# Side-chain substitutions in a minibinder against OrgA/MxiK

The chemical problem at this site was to cover a largely helical surface on which aliphatic side chains, a tryptophan and a histidine lie alongside polar and charged groups. Burying nonpolar surface is favorable, but only if the shapes match and nearby charges keep water or a partner. The target was the type III secretion apparatus protein OrgA/MxiK from Burkholderiaceae, possibly a single domain of it, and the binder was a 66-residue minibinder. All structures and binding outcomes described here came from a structure prediction model, and none was measured.

Target sequence: MTSIEPNIARLYTLIWRPGASMHPLWWKMLELDACQPVYCTIPHCRRWIDQAIVARRKFPAAVAPCALTPLESHVLSLSERLPALLLALGLLRLAQPEYWVLKSYLKVVQPYLDAVSCAQLNMFSTARAPEGFYARDTRATLVEPEQLIEVAWMHGAAALAGALPNRQTAHSNHALRALEILFAPGIFNTVPLNKTPALFGLKMLFRLARFL

Starting binder sequence: MSRRERRRSEAREKRILRVLAKLDGSGDPDKMRAFIEALINKPSEGGRRIIEFIMEEIEEEEDDDD

The predicted pose of the binder on its target:
Amino acid sequence: MTSIEPNIARLYTLIWRPGASMHPLWWKMLELDACQPVYCTIPHCRRWIDQAIVARRKFPAAVAPCALTPLESHVLSLSERLPALLLALGLLRLAQPEYWVLKSYLKVVQPYLDAVSCAQLNMFSTARAPEGFYARDTRATLVEPEQLIEVAWMHGAAALAGALPNRQTAHSNHALRALEILFAPGIFNTVPLNKTPALFGLKMLFRLARFL
Amino acid sequence: MSRRERRRSEAREKRILRVLAKLDGSGDPDKMRAFIEALINKPSEGGRRIIEFIMEEIEEEEDDDD
Repeated sequence: MTSIEPNIARLYTLIWRPGASMHPLWWKMLELDACQPVYCTIPHCRRWIDQAIVARRKFPAAVAPCALTPLESHVLSLSERLPALLLALGLLRLAQPEYWVLKSYLKVVQPYLDAVSCAQLNMFSTARAPEGFYARDTRATLVEPEQLIEVAWMHGAAALAGALPNRQTAHSNHALRALEILFAPGIFNTVPLNKTPALFGLKMLFRLARFL
Repeated sequence: MSRRERRRSEAREKRILRVLAKLDGSGDPDKMRAFIEALINKPSEGGRRIIEFIMEEIEEEEDDDD
């Protein structure tokens, strides 16, 4: 009897038991909102509900048992914290300190990043980021507080999508696609960053994970 | 959604959970699976009818005190 590699186990849980960790808006998007309270309350029903989730999100029926790349493995090891970490990365890409200083923004950010974590974001700003890392619209009007989480998540997702392996290959383990359920639907419908700024962003994500 | 619509939705949710908990406790996996499959396919008229039939049957058994 052999133990399963932990990050492969995390991946398979995201793929085949998505109801346990998926963002609440997926229940309505997949027309399974009636099943959400059942999933939470009656464990014997979870298998059937998870099968419906997998089918309706049209996840590939066959997932190749390919080895995880080191980057995939590292990102999967952070899966429980990823909504907070990707939010922090997106805020750094937006490069508007008001989002982690002003009360109206702190209020919406605090479910993910406490006040200490927000204060630490200033330490991660750098003039030496590669071209394309910072969002180009740094002079735009601030996003409304109600929209900040989704906007920041999209900017973090662009870095993640640019850094991880492409889902086009037949031998994909689909790690990026599996991680999408941790976020509201549509967050990963974004243009991936080019490889150089994306890899810089992923290194920043790993630094955020150590210090936040 | 109005306050009245929300209360009706919550009441139906509690009713569904109560019925499923009884099915789970009685060890009737075929009926439990049929109920869940109907709930998954709820938009269909057939699915709604199966749900209502099973709920009424179980609630009738709960009230039966001969």

In the starting model, the binder's first helix lay against target P37, V38, T41, I42 and H44. Its second helix met target L32, H44, C45, W48, A52 and R56. Each trial was made on the running best, which was initially this design. Substitutions always refer to the binder.

## Trial 1. K42I

Binder K42, a loop residue, only grazed target A34. There was reason to expect that K42I made binding to the target much weaker, and it was not kept. The binder could no longer be placed with confidence. Isoleucine removed a charge and added a branched side chain, but the faint original contact did not explain so large an effect.

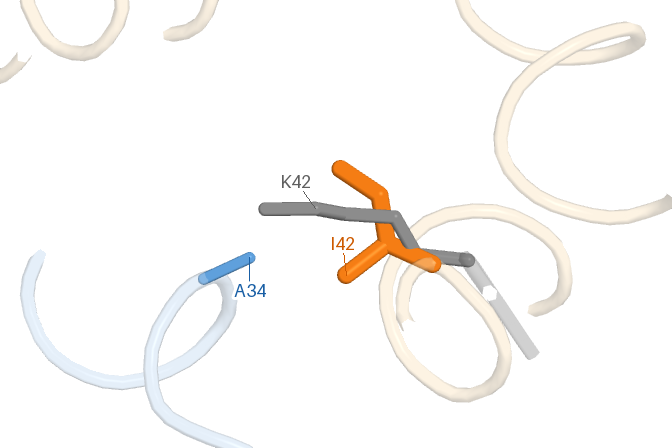
K42I beside target A34, with the old side chain in gray, the new one in orange and target residues in blue. The close-ups each come from a single predicted structure, whose polar contacts are dashed; the text goes by what most predictions agree on, which may be fewer bonds.

## Trial 2. I40F

Binder I40, in the second helix, rested against target L32 and A52, and its backbone hydrogen-bonded to target R56. Per the model, binding after I40F moved sharply downward relative to the running best, which stayed in place. No reliable bound arrangement emerged. The larger ring may have been hard to accommodate in this particular sequence context.

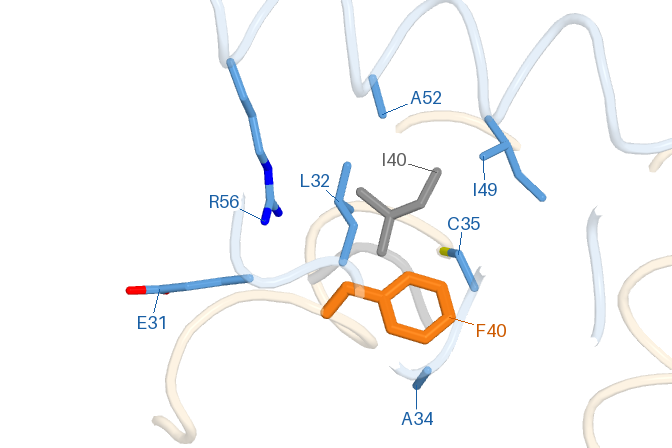
I40F among target L32, C35, I49, A52 and R56.

## Trial 3. D24M+R33K

Binder D24, in the first helix, touched target I42 and H44 and hydrogen-bonded to the histidine. Binder R33, in the second, lay against target W48. Following D24M+R33K, the modelled complex showed severely impaired binding, and the pair was dropped. The binder's position became uncertain. Methionine cannot reproduce aspartate's hydrogen bonding, and lysine lacks arginine's flat guanidinium group, so either could have been responsible.

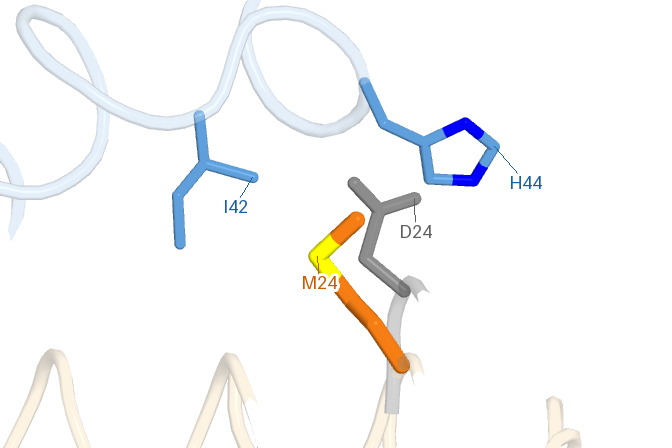
D24M near target I42 and H44.

## Trial 4. L20Y

Binder L20, in the first helix, sat against target V38 and I42. As a result of L20Y, predicted affinity decreased greatly, and leucine was retained. The model found no convincing placement. A rigid ring bearing a hydroxyl probably suited this aliphatic patch poorly.

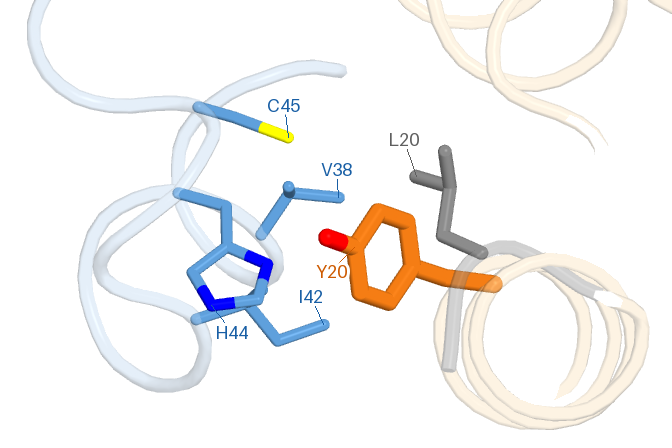
L20Y with target V38, I42, H44 and C45.

## Trial 5. P29Y

Binder P29, early in the second helix, had only a marginal contact with target W48. With P29Y, the binder was predicted to bind the target more readily, and this design became the running best.

Y29 lay against target H44, while binder D24 lost its contact and hydrogen bond with that histidine. Binder K42 also reached target E31, and binder M32 left target C45. The gain may have come from the tyrosine's contact or from relief of proline's backbone constraint.

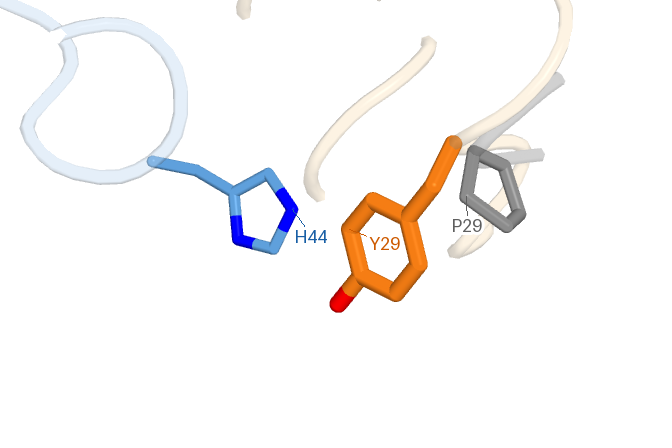
P29Y next to target H44.

## Trial 6. L17F+R33S

Binder L17, in the first helix, covered target P37, V38 and T41, and binder R33 rested on target W48. There was reason to expect that L17F+R33S weakened binding greatly, so neither was carried forward. No trustworthy complex was obtained. Phenylalanine may have crowded the surface under L17, or the short serine may have left the tryptophan uncovered.

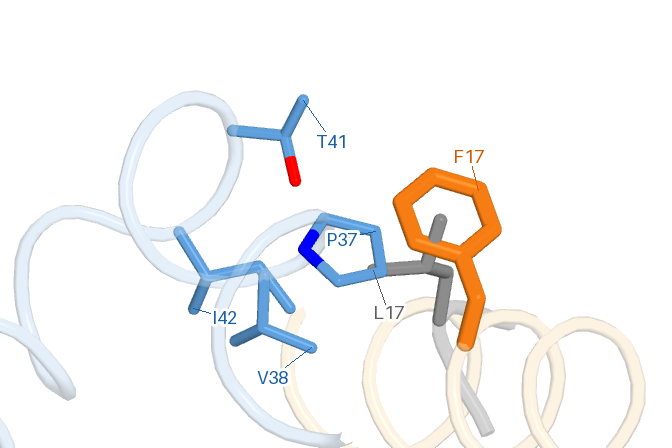
L17F against target P37, V38, T41 and I42.

## Trial 7. P43K

Binder P43, in the loop after the second helix, had no consistent contact with the target. Per the model, binding after P43K moved upward, and the substitution joined P29Y in the running best.

K43 lay along target E31 and formed a salt bridge with it, while binder K42 shifted from that glutamate to target A34. A long, positively charged side chain within reach of a carboxylate was the likely benefit, although removing proline could also have freed the loop.

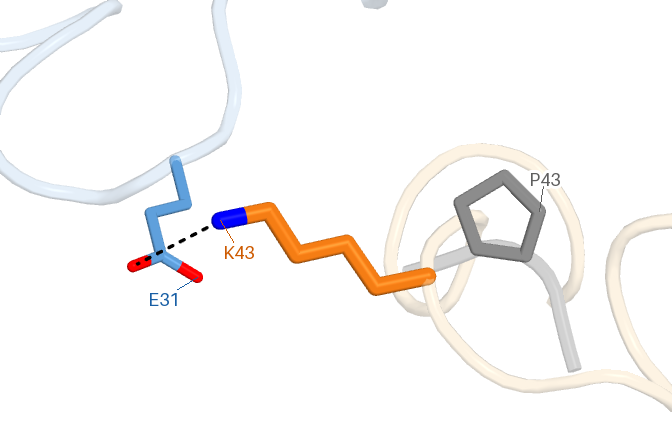
P43K beside target E31.

## Trial 8. Y29T

Binder Y29 was in contact with target H44. Following Y29T, the complex showed essentially unchanged predicted binding, and tyrosine stayed. T29 touched target W48 instead, and binder K42 gained a salt bridge with target D33. Neither a ring at position 29 nor its histidine contact therefore appeared essential.

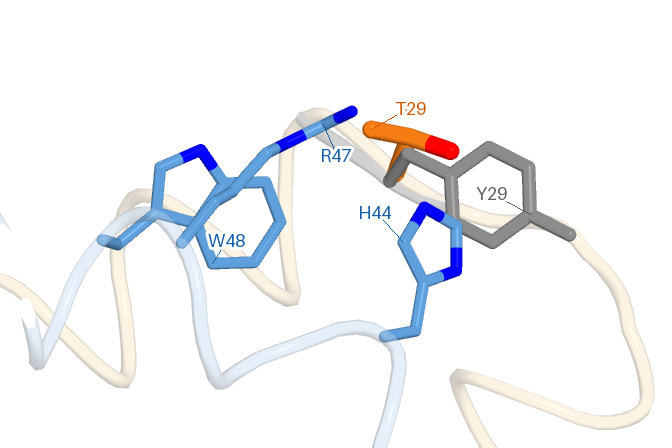
Y29T near target H44, R47 and W48.

## Trial 9. Y29H

This substitution replaced the same tyrosine, lying on target H44, with a smaller ring. With Y29H, predicted affinity held about level, and the running best was unchanged. H29 preserved the contact with target H44. Since tyrosine, threonine and histidine performed alike, the earlier gain plausibly owed more to losing proline than to any particular replacement.

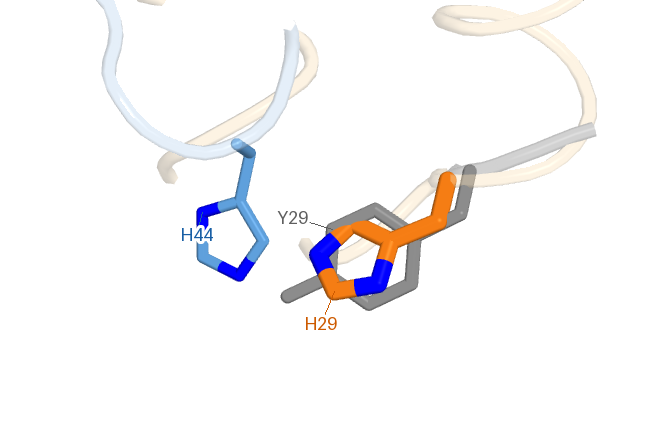
Y29H next to target H44.

## Trial 10. I36V+K42I

Binder I36, in the second helix, pressed against target C45 and W48, and binder K42 touched target A34. Carrying I36V+K42I, the binder was predicted to bind the target more readily, and both substitutions entered the running best.

V36 kept the isoleucine's partners and added target I49, whereas binder I42 merely brushed target A34. The smaller valine may have let the helix seat more closely, but it was not tested alone and could not be given the credit. K42I, strongly unfavorable on the starting design, was evidently acceptable in this changed context.

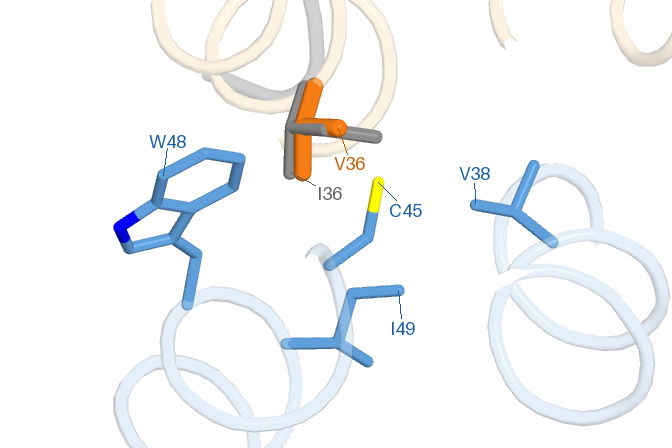
I36V among target V38, C45, W48 and I49.

## Trial 11. L20M+I40F

Binder L20 touched target V38 and I42. Binder I40 touched target L32 and A52, with its backbone bonded to target R56. There was reason to expect that L20M+I40F left binding neither stronger nor weaker, and the pair was not adopted.

Both new residues kept the old contacts, with M20 extending to target C45 and F40 to target C35 and I49. Elsewhere, binder D24 settled on target I42 and binder I42 on target A34, but binder L17 lost target T41 and binder V36 lost target C45. These gains and losses may have cancelled. The contrast with trial 2 suggested that tolerance of F40 depended on the rest of the binder.

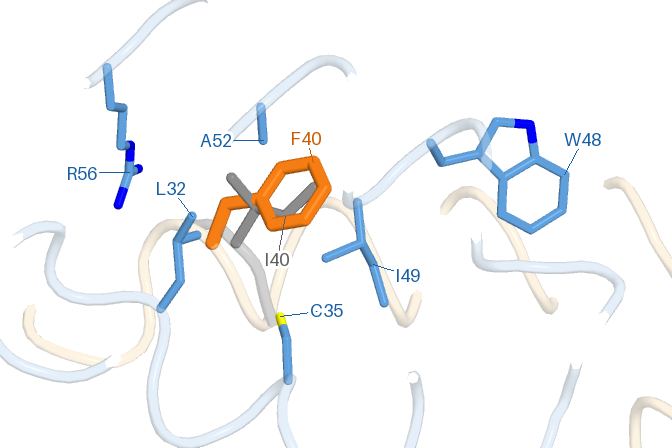
I40F among target L32, C35, W48, I49, A52 and R56.

## Trial 12. L20G

This substitution removed the side chain of binder L20, which covered target V38 and I42. Per the model, binding after L20G moved downward, and leucine remained.

G20 scarcely reached target I42. Binder D24 closed on that isoleucine and regained its hydrogen bond to target H44, while binder M32 moved from that histidine to target C45. These adjustments apparently did not offset the lost nonpolar packing, and glycine may also have loosened the helix.

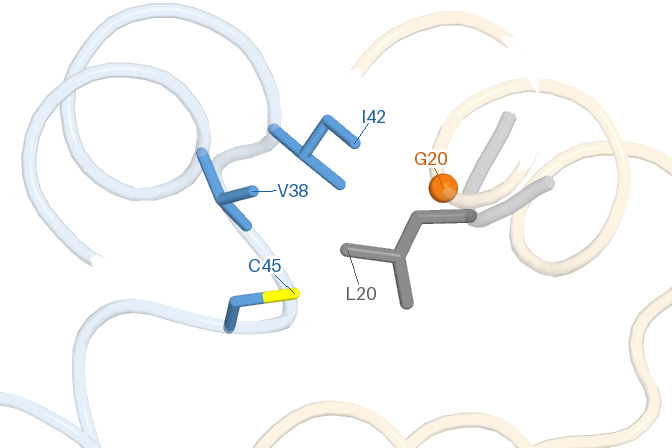
L20G opposite target V38, I42 and C45.

## Trial 13. A21G

Binder A21, in the first helix, made only glancing contact with target I42. Following A21G, the modelled complex showed much the same binding, and the change was not kept. G21 was similarly peripheral. Unlike the neighboring leucine, the alanine's methyl group seemed to contribute little.

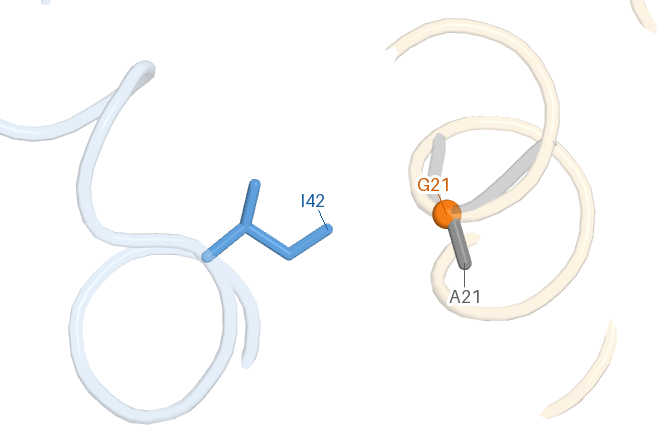
A21G near target I42.

## Trial 14. L20F+I42F

Binder L20 lay on target V38 and I42, while the binder's own I42 grazed target A34. As a result of L20F+I42F, predicted affinity fell steeply, and both were discarded.

F20 kept the leucine's partners and added target C45, but F42 found no steady partner. Binder D24 gained contact with target I42, whereas binder V36 lost target I49 and binder N41 lost its hydrogen bond to target R56. A ring at position 20 may have displaced the second helix, consistent with the poor result for L20Y, although F42 could have contributed.

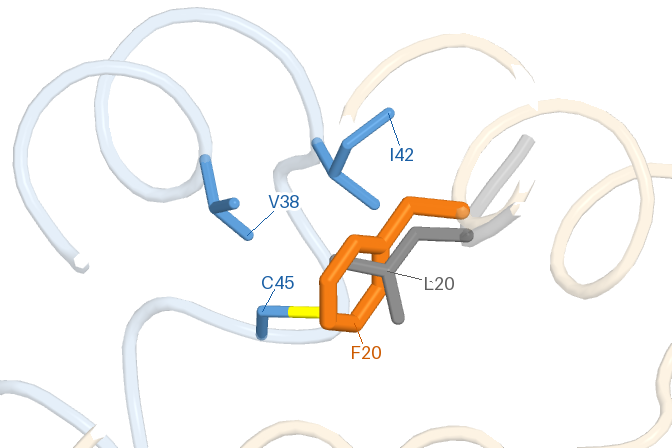
L20F with target V38, I42 and C45.

## Trial 15. I16V

Binder I16, in the first helix, lay just within reach of target V38. With I16V, the binder was predicted to bind the target about as before, so isoleucine stayed. V16 made the same slight contact, suggesting that the deleted methyl group buried little surface.

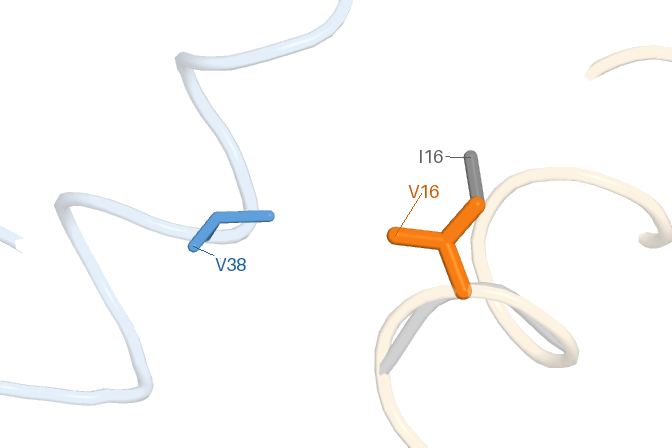
I16V near target V38.

## Trial 16. N41D

Binder N41, at the end of the second helix, hydrogen-bonded to target R56. There was reason to expect that N41D made binding neither stronger nor weaker, and asparagine was retained. D41 formed a salt bridge with the same arginine. The added attraction may have been offset by the cost of stripping water from a carboxylate.

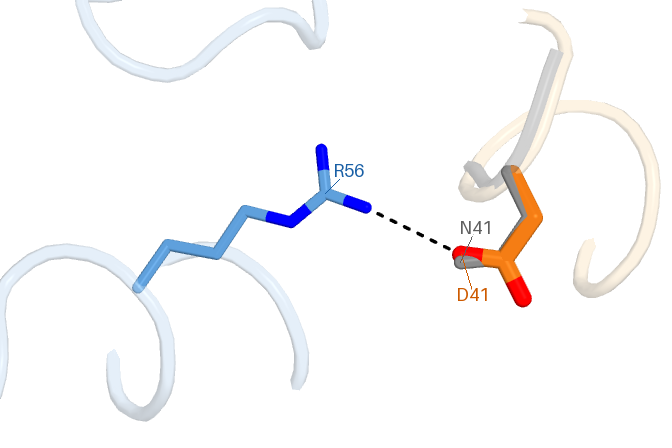
N41D beside target R56.

## Trial 17. V36L

Binder V36 nestled against target C45, W48 and I49. Per the model, binding after V36L moved far downward, and valine was kept.

L36 touched the same residues, but binder M32 lost target W48 and binder L39 came onto target A34 and C35. Isoleucine and valine branch at the beta carbon, whereas leucine branches farther out, which may have forced the helix into a less favorable position.

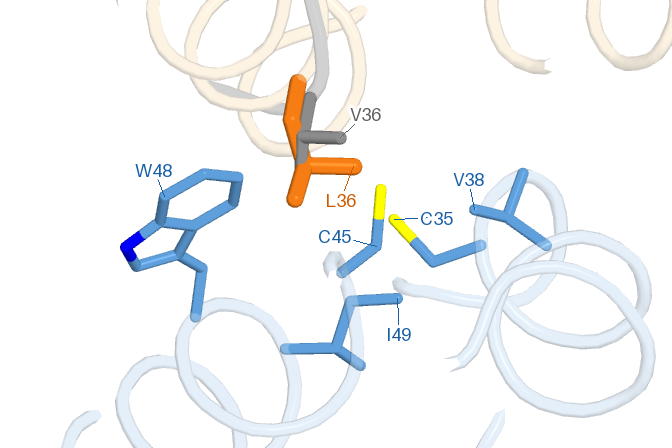
V36L among target C35, V38, C45, W48 and I49.

## The best design and the preferences of the site

The best design overall came from trial 10 and carried P29Y+I36V+K42I+P43K. It was predicted to bind far better than the starting design, with a confidently modelled interface.

Final binder sequence: MSRRERRRSEAREKRILRVLAKLDGSGDYDKMRAFVEALINIKSEGGRRIIEFIMEEIEEEEDDDD

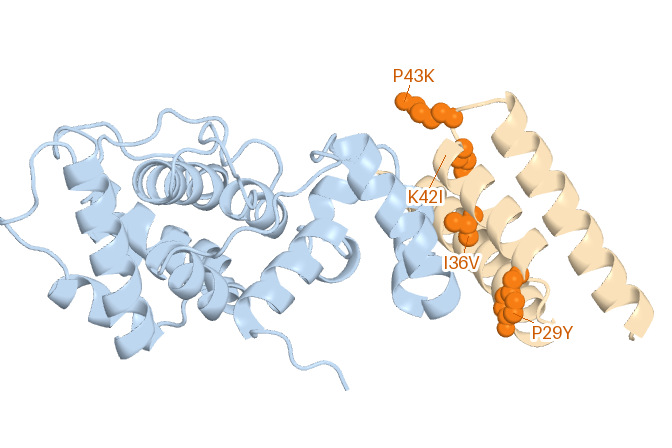
The final complex, with the target in pale blue, the binder in pale orange and side chains that differ from the start as orange spheres.

The predictions favored an aliphatic core on both binder helices: L17 over target P37, V38 and T41, L20 over target V38 and I42, V36 against target C45, W48 and I49, and I40 against target L32 and A52. Position 20 appeared to need a medium-sized nonpolar side chain, and position 36 a compact, beta-branched one. Binder M32 and R33 covered target W48, and binder E13 met target P37, although none was varied alone.

Around this core, the predictions favored lysine at binder position 43 to pair with target E31. Asparagine and aspartate at position 41 served equally as partners for target R56. Tyrosine, threonine and histidine were all acceptable at position 29, and peripheral positions 16 and 21 tolerated smaller residues.

The predictions disfavored proline at binder positions 29 and 43, glycine or tyrosine at 20, and leucine at 36. Phenylalanine at 17, 20 or 42 and replacements of D24 or R33 also fared badly, though only within pairs. I40F and K42I depended on context, and added contacts alone did not ensure better predicted binding.